# Side-chain variants of a minibinder against RsfS

The starting design is a 69-residue minibinder that lays two helices against ribosomal silencing factor RsfS from Planctomycetota.

Target sequence: MAKTRSTARRLAVRMARVCAENRCADVAVLDLRKLSPVTDFFVLATGTSDRQMRTVAHRAAQEGKELGDKPFGVEGVGPHPGGADHAQWILIDYVDVVVHVFTAESRKYYDLELLWGDATRIDWKRGWTPRDADDEAG

Starting binder: QSRIERQIRKVIEDLMPAASRSIMKYLGLDEDAEELDEEEKEEALNRGYTALRMVIWLSIELAEVKAQQ

Helix 1 rests on target W89 and the largely helical stretch from Y109 to L115. Helix 2 crosses the target's strands, passing F72, D93 and F42, and reaches its loop residues V38 and W116. All structures and binding outcomes here are computed, and would need checking by experiment.

Each trial makes one mutation in the working design, the best binder so far.

## Trial 1: R47F

Q: True or false: the R47F variant would outperform the working design in binding.

A: False, a near tie is predicted. On helix 2, R47 lies against target V74 and forms a salt bridge with E75. Phenylalanine instead lies along target E75, G76 and V77, perhaps making up in packing what it loses in charge pairing. R47 stays.

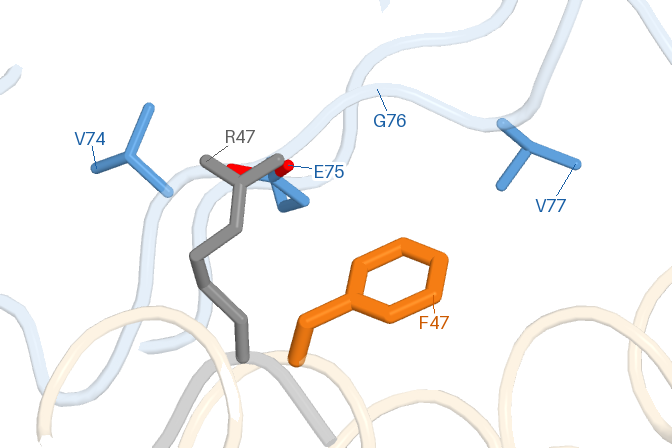
R47F beside target V74, E75, G76 and V77, with the old side chain gray, the new one orange and target residues blue. The close-ups each come from a single predicted structure, whose polar contacts are dashed; the text goes by what most predictions agree on, which may be fewer bonds.

## Trial 2: W57F

Q: What consequence does W57F have for binding?

A: Predicted binding becomes stronger, and the mutation is kept. On helix 2, W57 touches target V38, T39 and F42. Phenylalanine retains these and adds L32, S36 and W116, suggesting that a smaller side chain settles better among these loops, although binder R53 loses a backbone hydrogen bond to target V38.

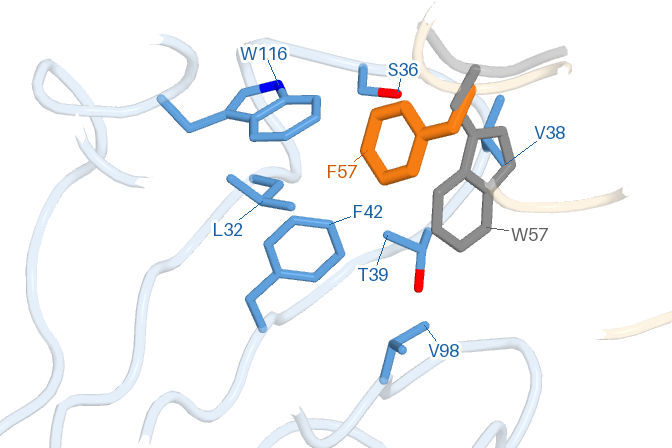
W57F among target L32, S36, V38, T39, F42 and W116.

## Trial 3: D14Y

Q: Is the interaction likely to be reinforced by D14Y?

A: No, it is predicted to be undermined. D14, on helix 1, hydrogen-bonds to target Y110. Tyrosine bonds to the backbone of target W89 instead, while binder L15 loses contact with W89 and binder V11 with target L112. The ring may unsettle its neighbors.

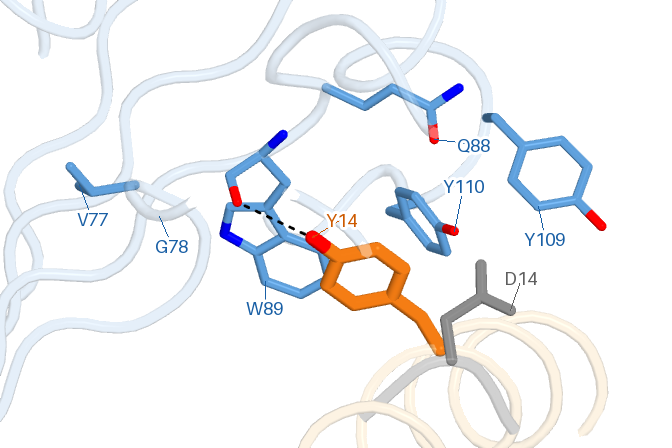
D14Y near target W89 and Y110.

## Trial 4: R21E

Q: True or false: the R21E variant would bind better than the working design.

A: False, the two are expected to be about level. R21, on helix 1, touches target loop residue P81, whereas glutamate finds no lasting partner. That contact seems to matter little, and R21 stays.

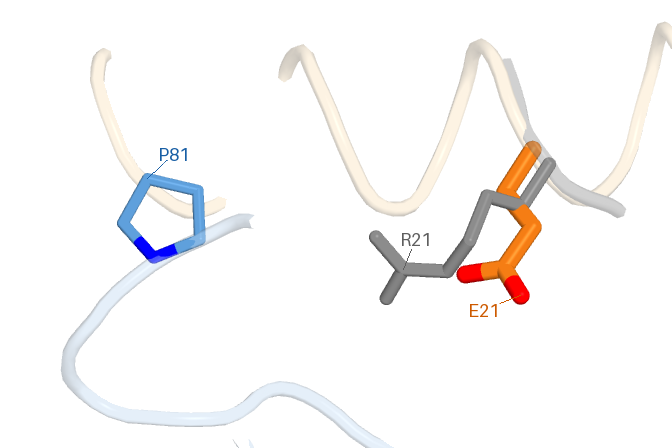
R21E with target P81.

## Trial 5: R53V

Q: What does R53V do to binding?

A: Computed binding becomes much weaker. From helix 2, R53 forms a salt bridge with target D93, leans on V95 and hydrogen-bonds to its backbone. Short, uncharged valine cannot supply those polar links, a plausible cause, though the variant cannot be placed reliably on the target.

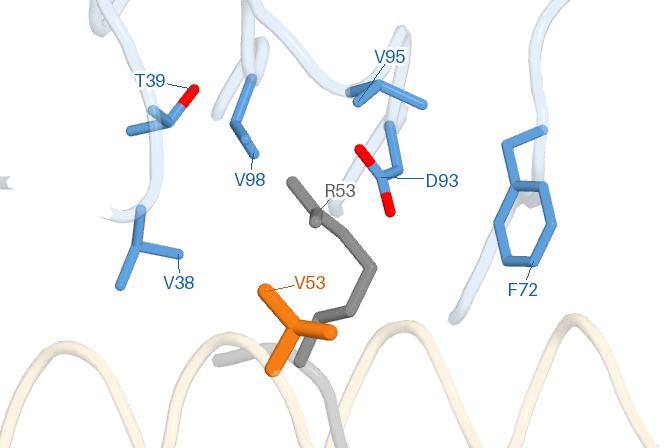
R53V with target D93 and V95.

## Trial 6: L15Y

Q: Is L15Y likely to reinforce the interaction?

A: No, a large loss is predicted. L15, on helix 1, sits against target W89. Tyrosine's longer, polar-tipped side chain may not fit there, but the variant's position is too uncertain to tell.

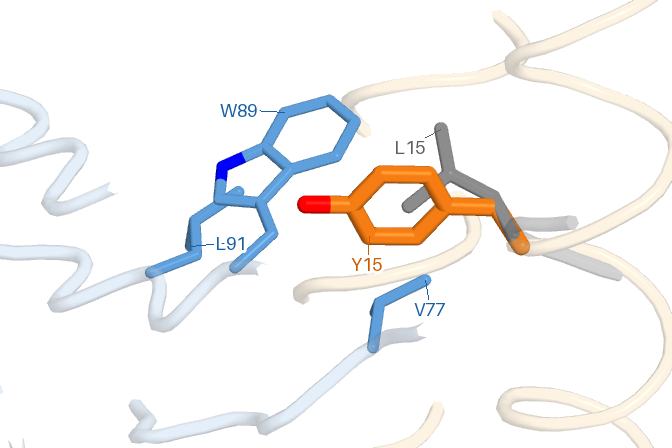
L15Y with target V77, W89 and L91.

## Trial 7: N46F

Q: True or false: the N46F variant would outperform the working design.

A: False, it is predicted to underperform. N46, on helix 2, touches target F72 and hydrogen-bonds to its backbone. Phenylalanine keeps only the packing, and binder V11 leaves target L112. Yet binder R3 and R53 gain polar links, so the contacts give no clear explanation.

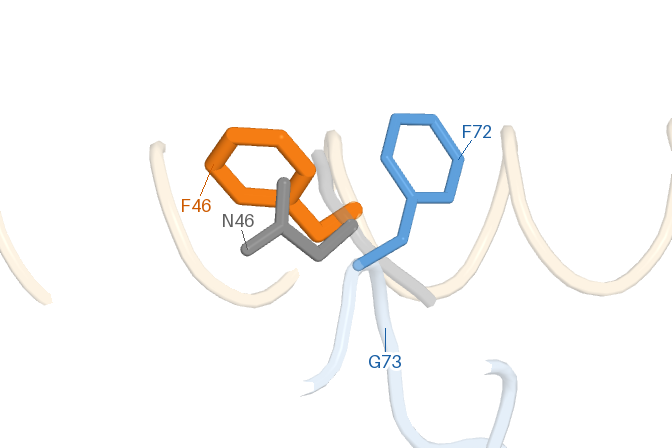
N46F beside target F72 and G73.

## Trial 8: R53A

Q: How does R53A affect binding?

A: Modelled binding becomes weaker. Like valine, alanine cannot replace arginine's bonds to target D93 and V95, which points to a need for reach and positive charge. No dependable arrangement emerges, leaving the milder loss unexplained.

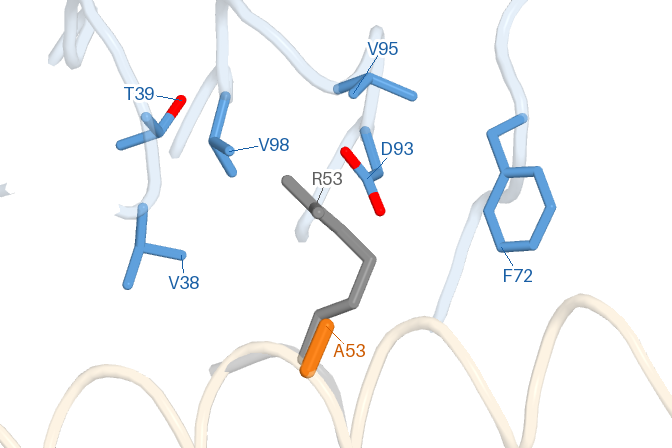
R53A with target D93 and V95.

## Trial 9: E61M

Q: Is the interaction likely to be strengthened by E61M?

A: Yes, a gain is predicted, and M61 joins the working design. On helix 2, E61 touches target W116. Methionine also reaches target L115, while binder I4 gains contact with target L114 and L115. A flexible, uncharged chain probably suits this hydrophobic patch better than a carboxylate.

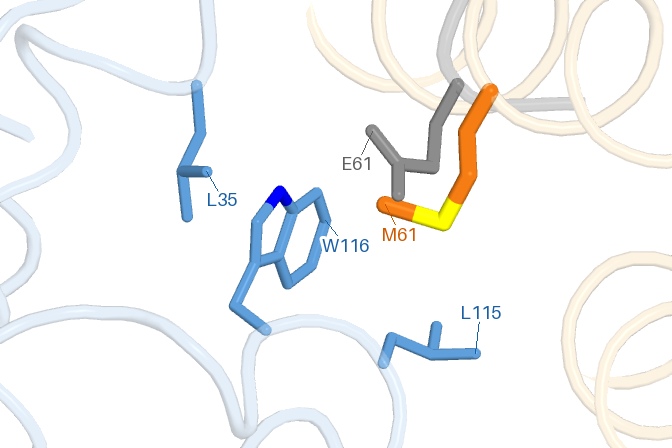
E61M beside target L115 and W116.

## Trial 10: Q7V

Q: True or false: the Q7V variant would beat the working design in binding.

A: False, it is expected to fall far behind. Q7, on helix 1, hydrogen-bonds to the backbone of target Y109 and Y110. Valine touches target D111, L112 and L115, but that packing apparently cannot replace the amide's bonds.

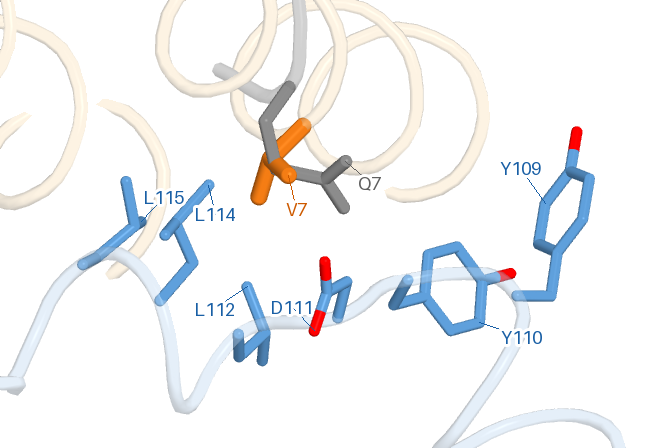
Q7V near target Y109, Y110, D111, L112 and L115.

## Trial 11: M61W

Q: What consequence does M61W have for binding?

A: Predicted binding becomes much weaker. Tryptophan keeps methionine's partners, target L115 and W116, adding L35 and a backbone hydrogen bond to L115. However, binder I4, K10 and V11 all lose contacts, suggesting that the bulky ring disturbs the seating of helix 1.

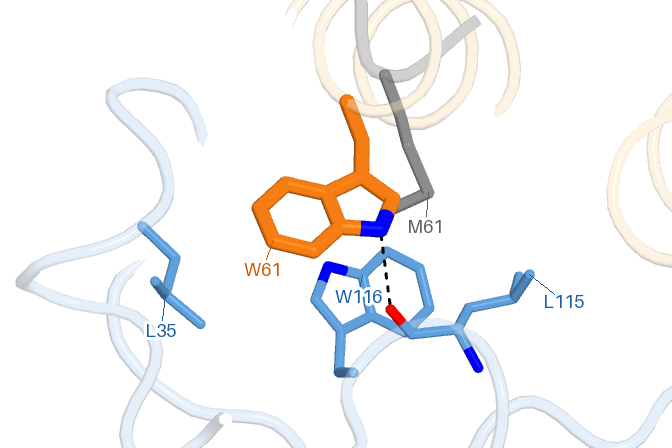
M61W beside target L35, L115 and W116.

## Trial 12: M61V

Q: Is M61V likely to reinforce the interaction?

A: No, it is predicted to weaken it. Valine keeps target W116 but loses L115, as does binder Q7, and binder K10 loses a backbone hydrogen bond to target Y109. Valine seems too short to span the patch that methionine covers.

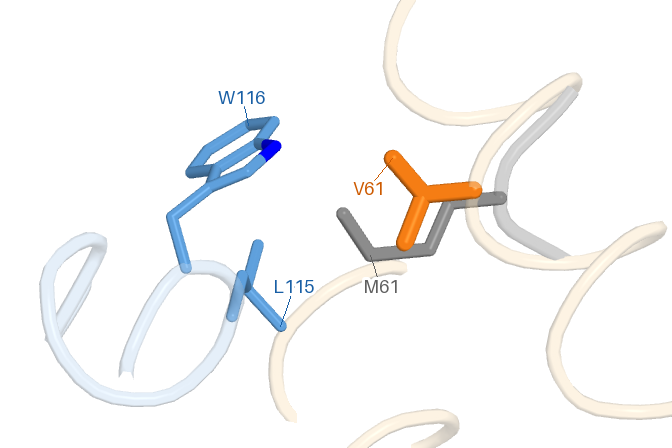
M61V with target L115 and W116.

## Trial 13: A18T

Q: True or false: the A18T variant would outperform the working design.

A: False, its computed binding is weaker. A18, on helix 1, rests against target E75. Threonine also touches target V77, but binder V11 loses target L112. A side chain branched near the backbone may fit poorly here, and generally favors helices less than alanine does.

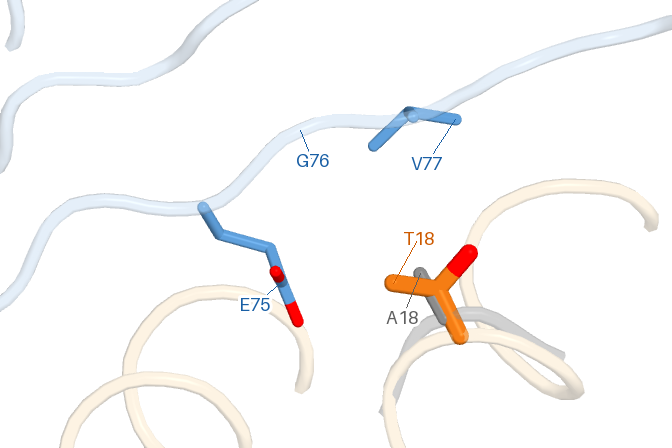
A18T near target E75, G76 and V77.

## Trial 14: N46R

Q: What does N46R do to binding?

A: Predicted binding is essentially unchanged, so N46 stays. Arginine still lies against target F72 but drops the backbone hydrogen bond. Losing that bond is therefore unlikely to explain the N46F result by itself.

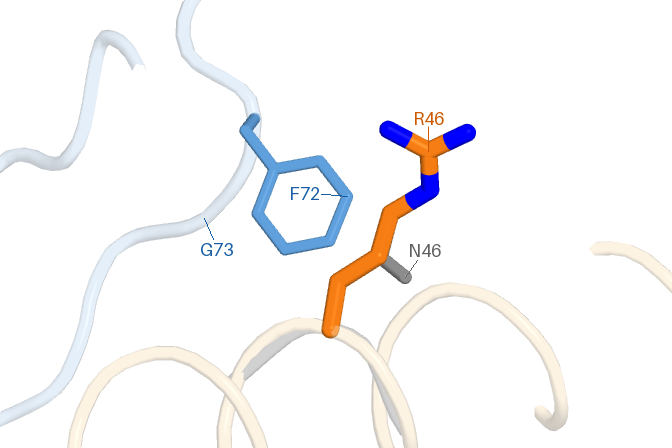
N46R beside target F72 and G73.

## Trial 15: F57Q

Q: Is the interaction likely to be reinforced by F57Q?

A: Yes, a large gain is predicted, and Q57 is carried forward. Glutamine gives up contact with target L32 and F42 but hydrogen-bonds to S36 and the backbone of T39. Binder R53 also bonds to target T39, and binder M54 gains target W89 and L112. The amide probably satisfies polar loop groups that phenylalanine could only cover.

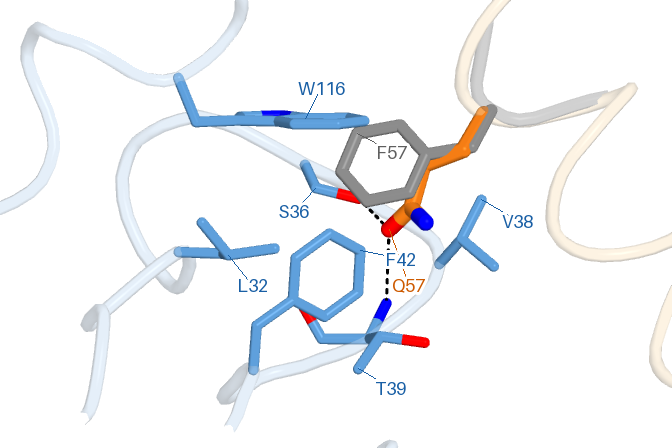
F57Q among target S36, V38, T39 and W116.

## Trial 16: M54I

Q: True or false: the M54I variant would bind better than the working design.

A: False, it is predicted to bind far more weakly. From helix 2, M54 nestles among target F42, W89, L91, H100, L112 and W116. Isoleucine retains only F42 and L91. Both side chains are hydrophobic, so methionine's length and flexibility probably make the difference.

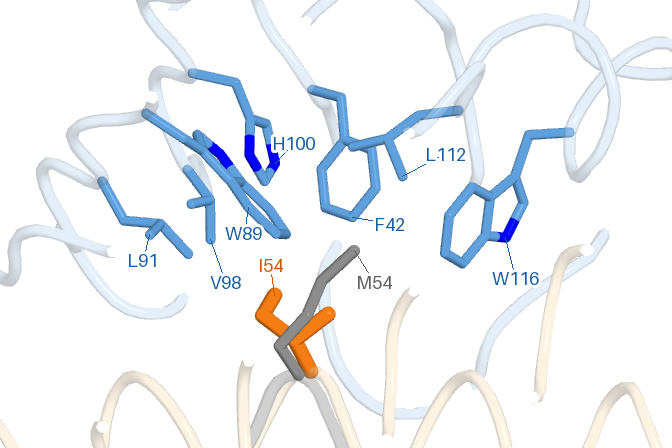
M54I among target F42, W89, L91, H100, L112 and W116.

## Trial 17: A51H

Q: How does A51H affect binding?

A: Modelled binding becomes much weaker. A51, on helix 2, only grazes target E75. Histidine presses against it, while binder S22 loses its hydrogen bond to that glutamate and binder T50 loses touch with it. Crowding is a likely cause.

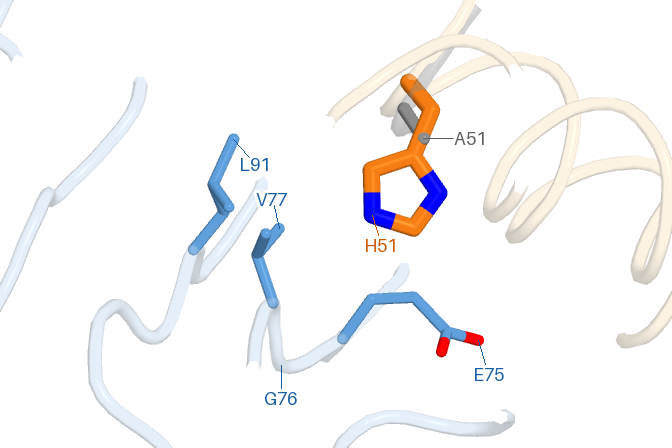
A51H near target E75, G76, V77 and L91.

## Trial 18: A18I

Q: Is A18I likely to strengthen the interaction?

A: No, it is expected to undermine it. Like threonine, isoleucine keeps target E75 and adds V77. The contacts do not explain the decline, but its occurrence with polar and nonpolar replacements alike suggests a problem of size or branching.

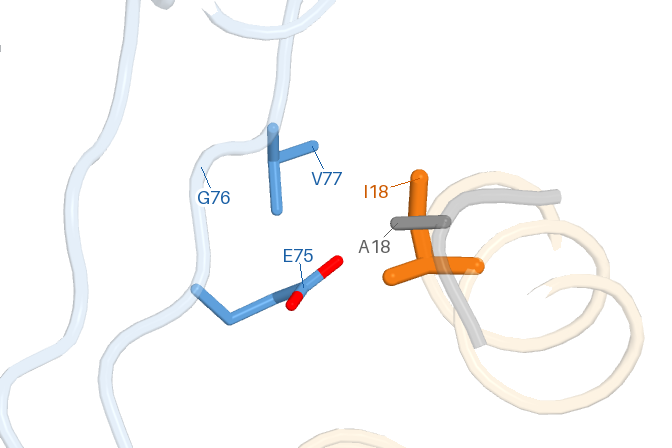
A18I near target E75, G76 and V77.

## Trial 19: A51Y

Q: True or false: the A51Y variant would outperform the working design.

A: False, it is predicted to underperform. Where alanine brushes target E75, tyrosine covers E75 and V77 and hydrogen-bonds to the G76 backbone. Binder S22 and T50 again lose target E75, and binder M54 loses target L112. The new bond may soften the cost of crowding relative to histidine.

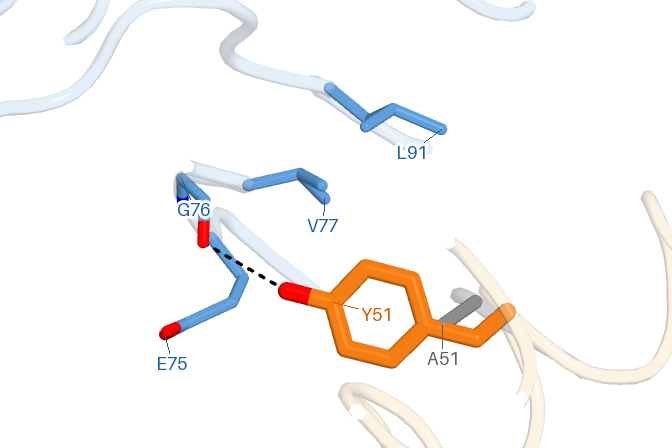
A51Y near target E75, G76, V77 and L91.

## The final design

The best design combines Q57 and M61, and its predicted binding is far stronger than that of the start.

Final binder: QSRIERQIRKVIEDLMPAASRSIMKYLGLDEDAEELDEEEKEEALNRGYTALRMVIQLSIMLAEVKAQQ

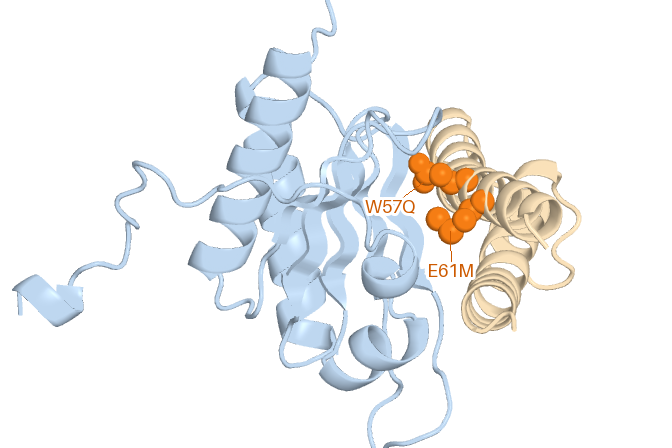
The final complex, with the target pale blue, the binder pale orange and the W57Q and E61M side chains as orange spheres.

## What RsfS wants from a binder

The predictions favor a hydrophobic center flanked by well-placed polar groups. Long, flexible methionines suit binder position 54, among target F42, W89 and L91, and position 61, across target L115 and W116. Leucine is preferred to tyrosine at binder position 15, against target W89.

Around this center, they favor binder Q7 for the backbone of target Y109 and Y110, binder D14 for target Y110, binder R53 for target D93 and V95, and binder Q57 for target S36 and T39. Binder positions 21 and 47 tolerate the mutations tried, while 46 accepts arginine better than phenylalanine.

The predictions argue against shortening binder residues 7, 53, 54 or 61, placing large rings at 14 or 61, and enlarging alanines 18 and 51 beside target E75. Extra local contact often comes at the expense of contacts elsewhere.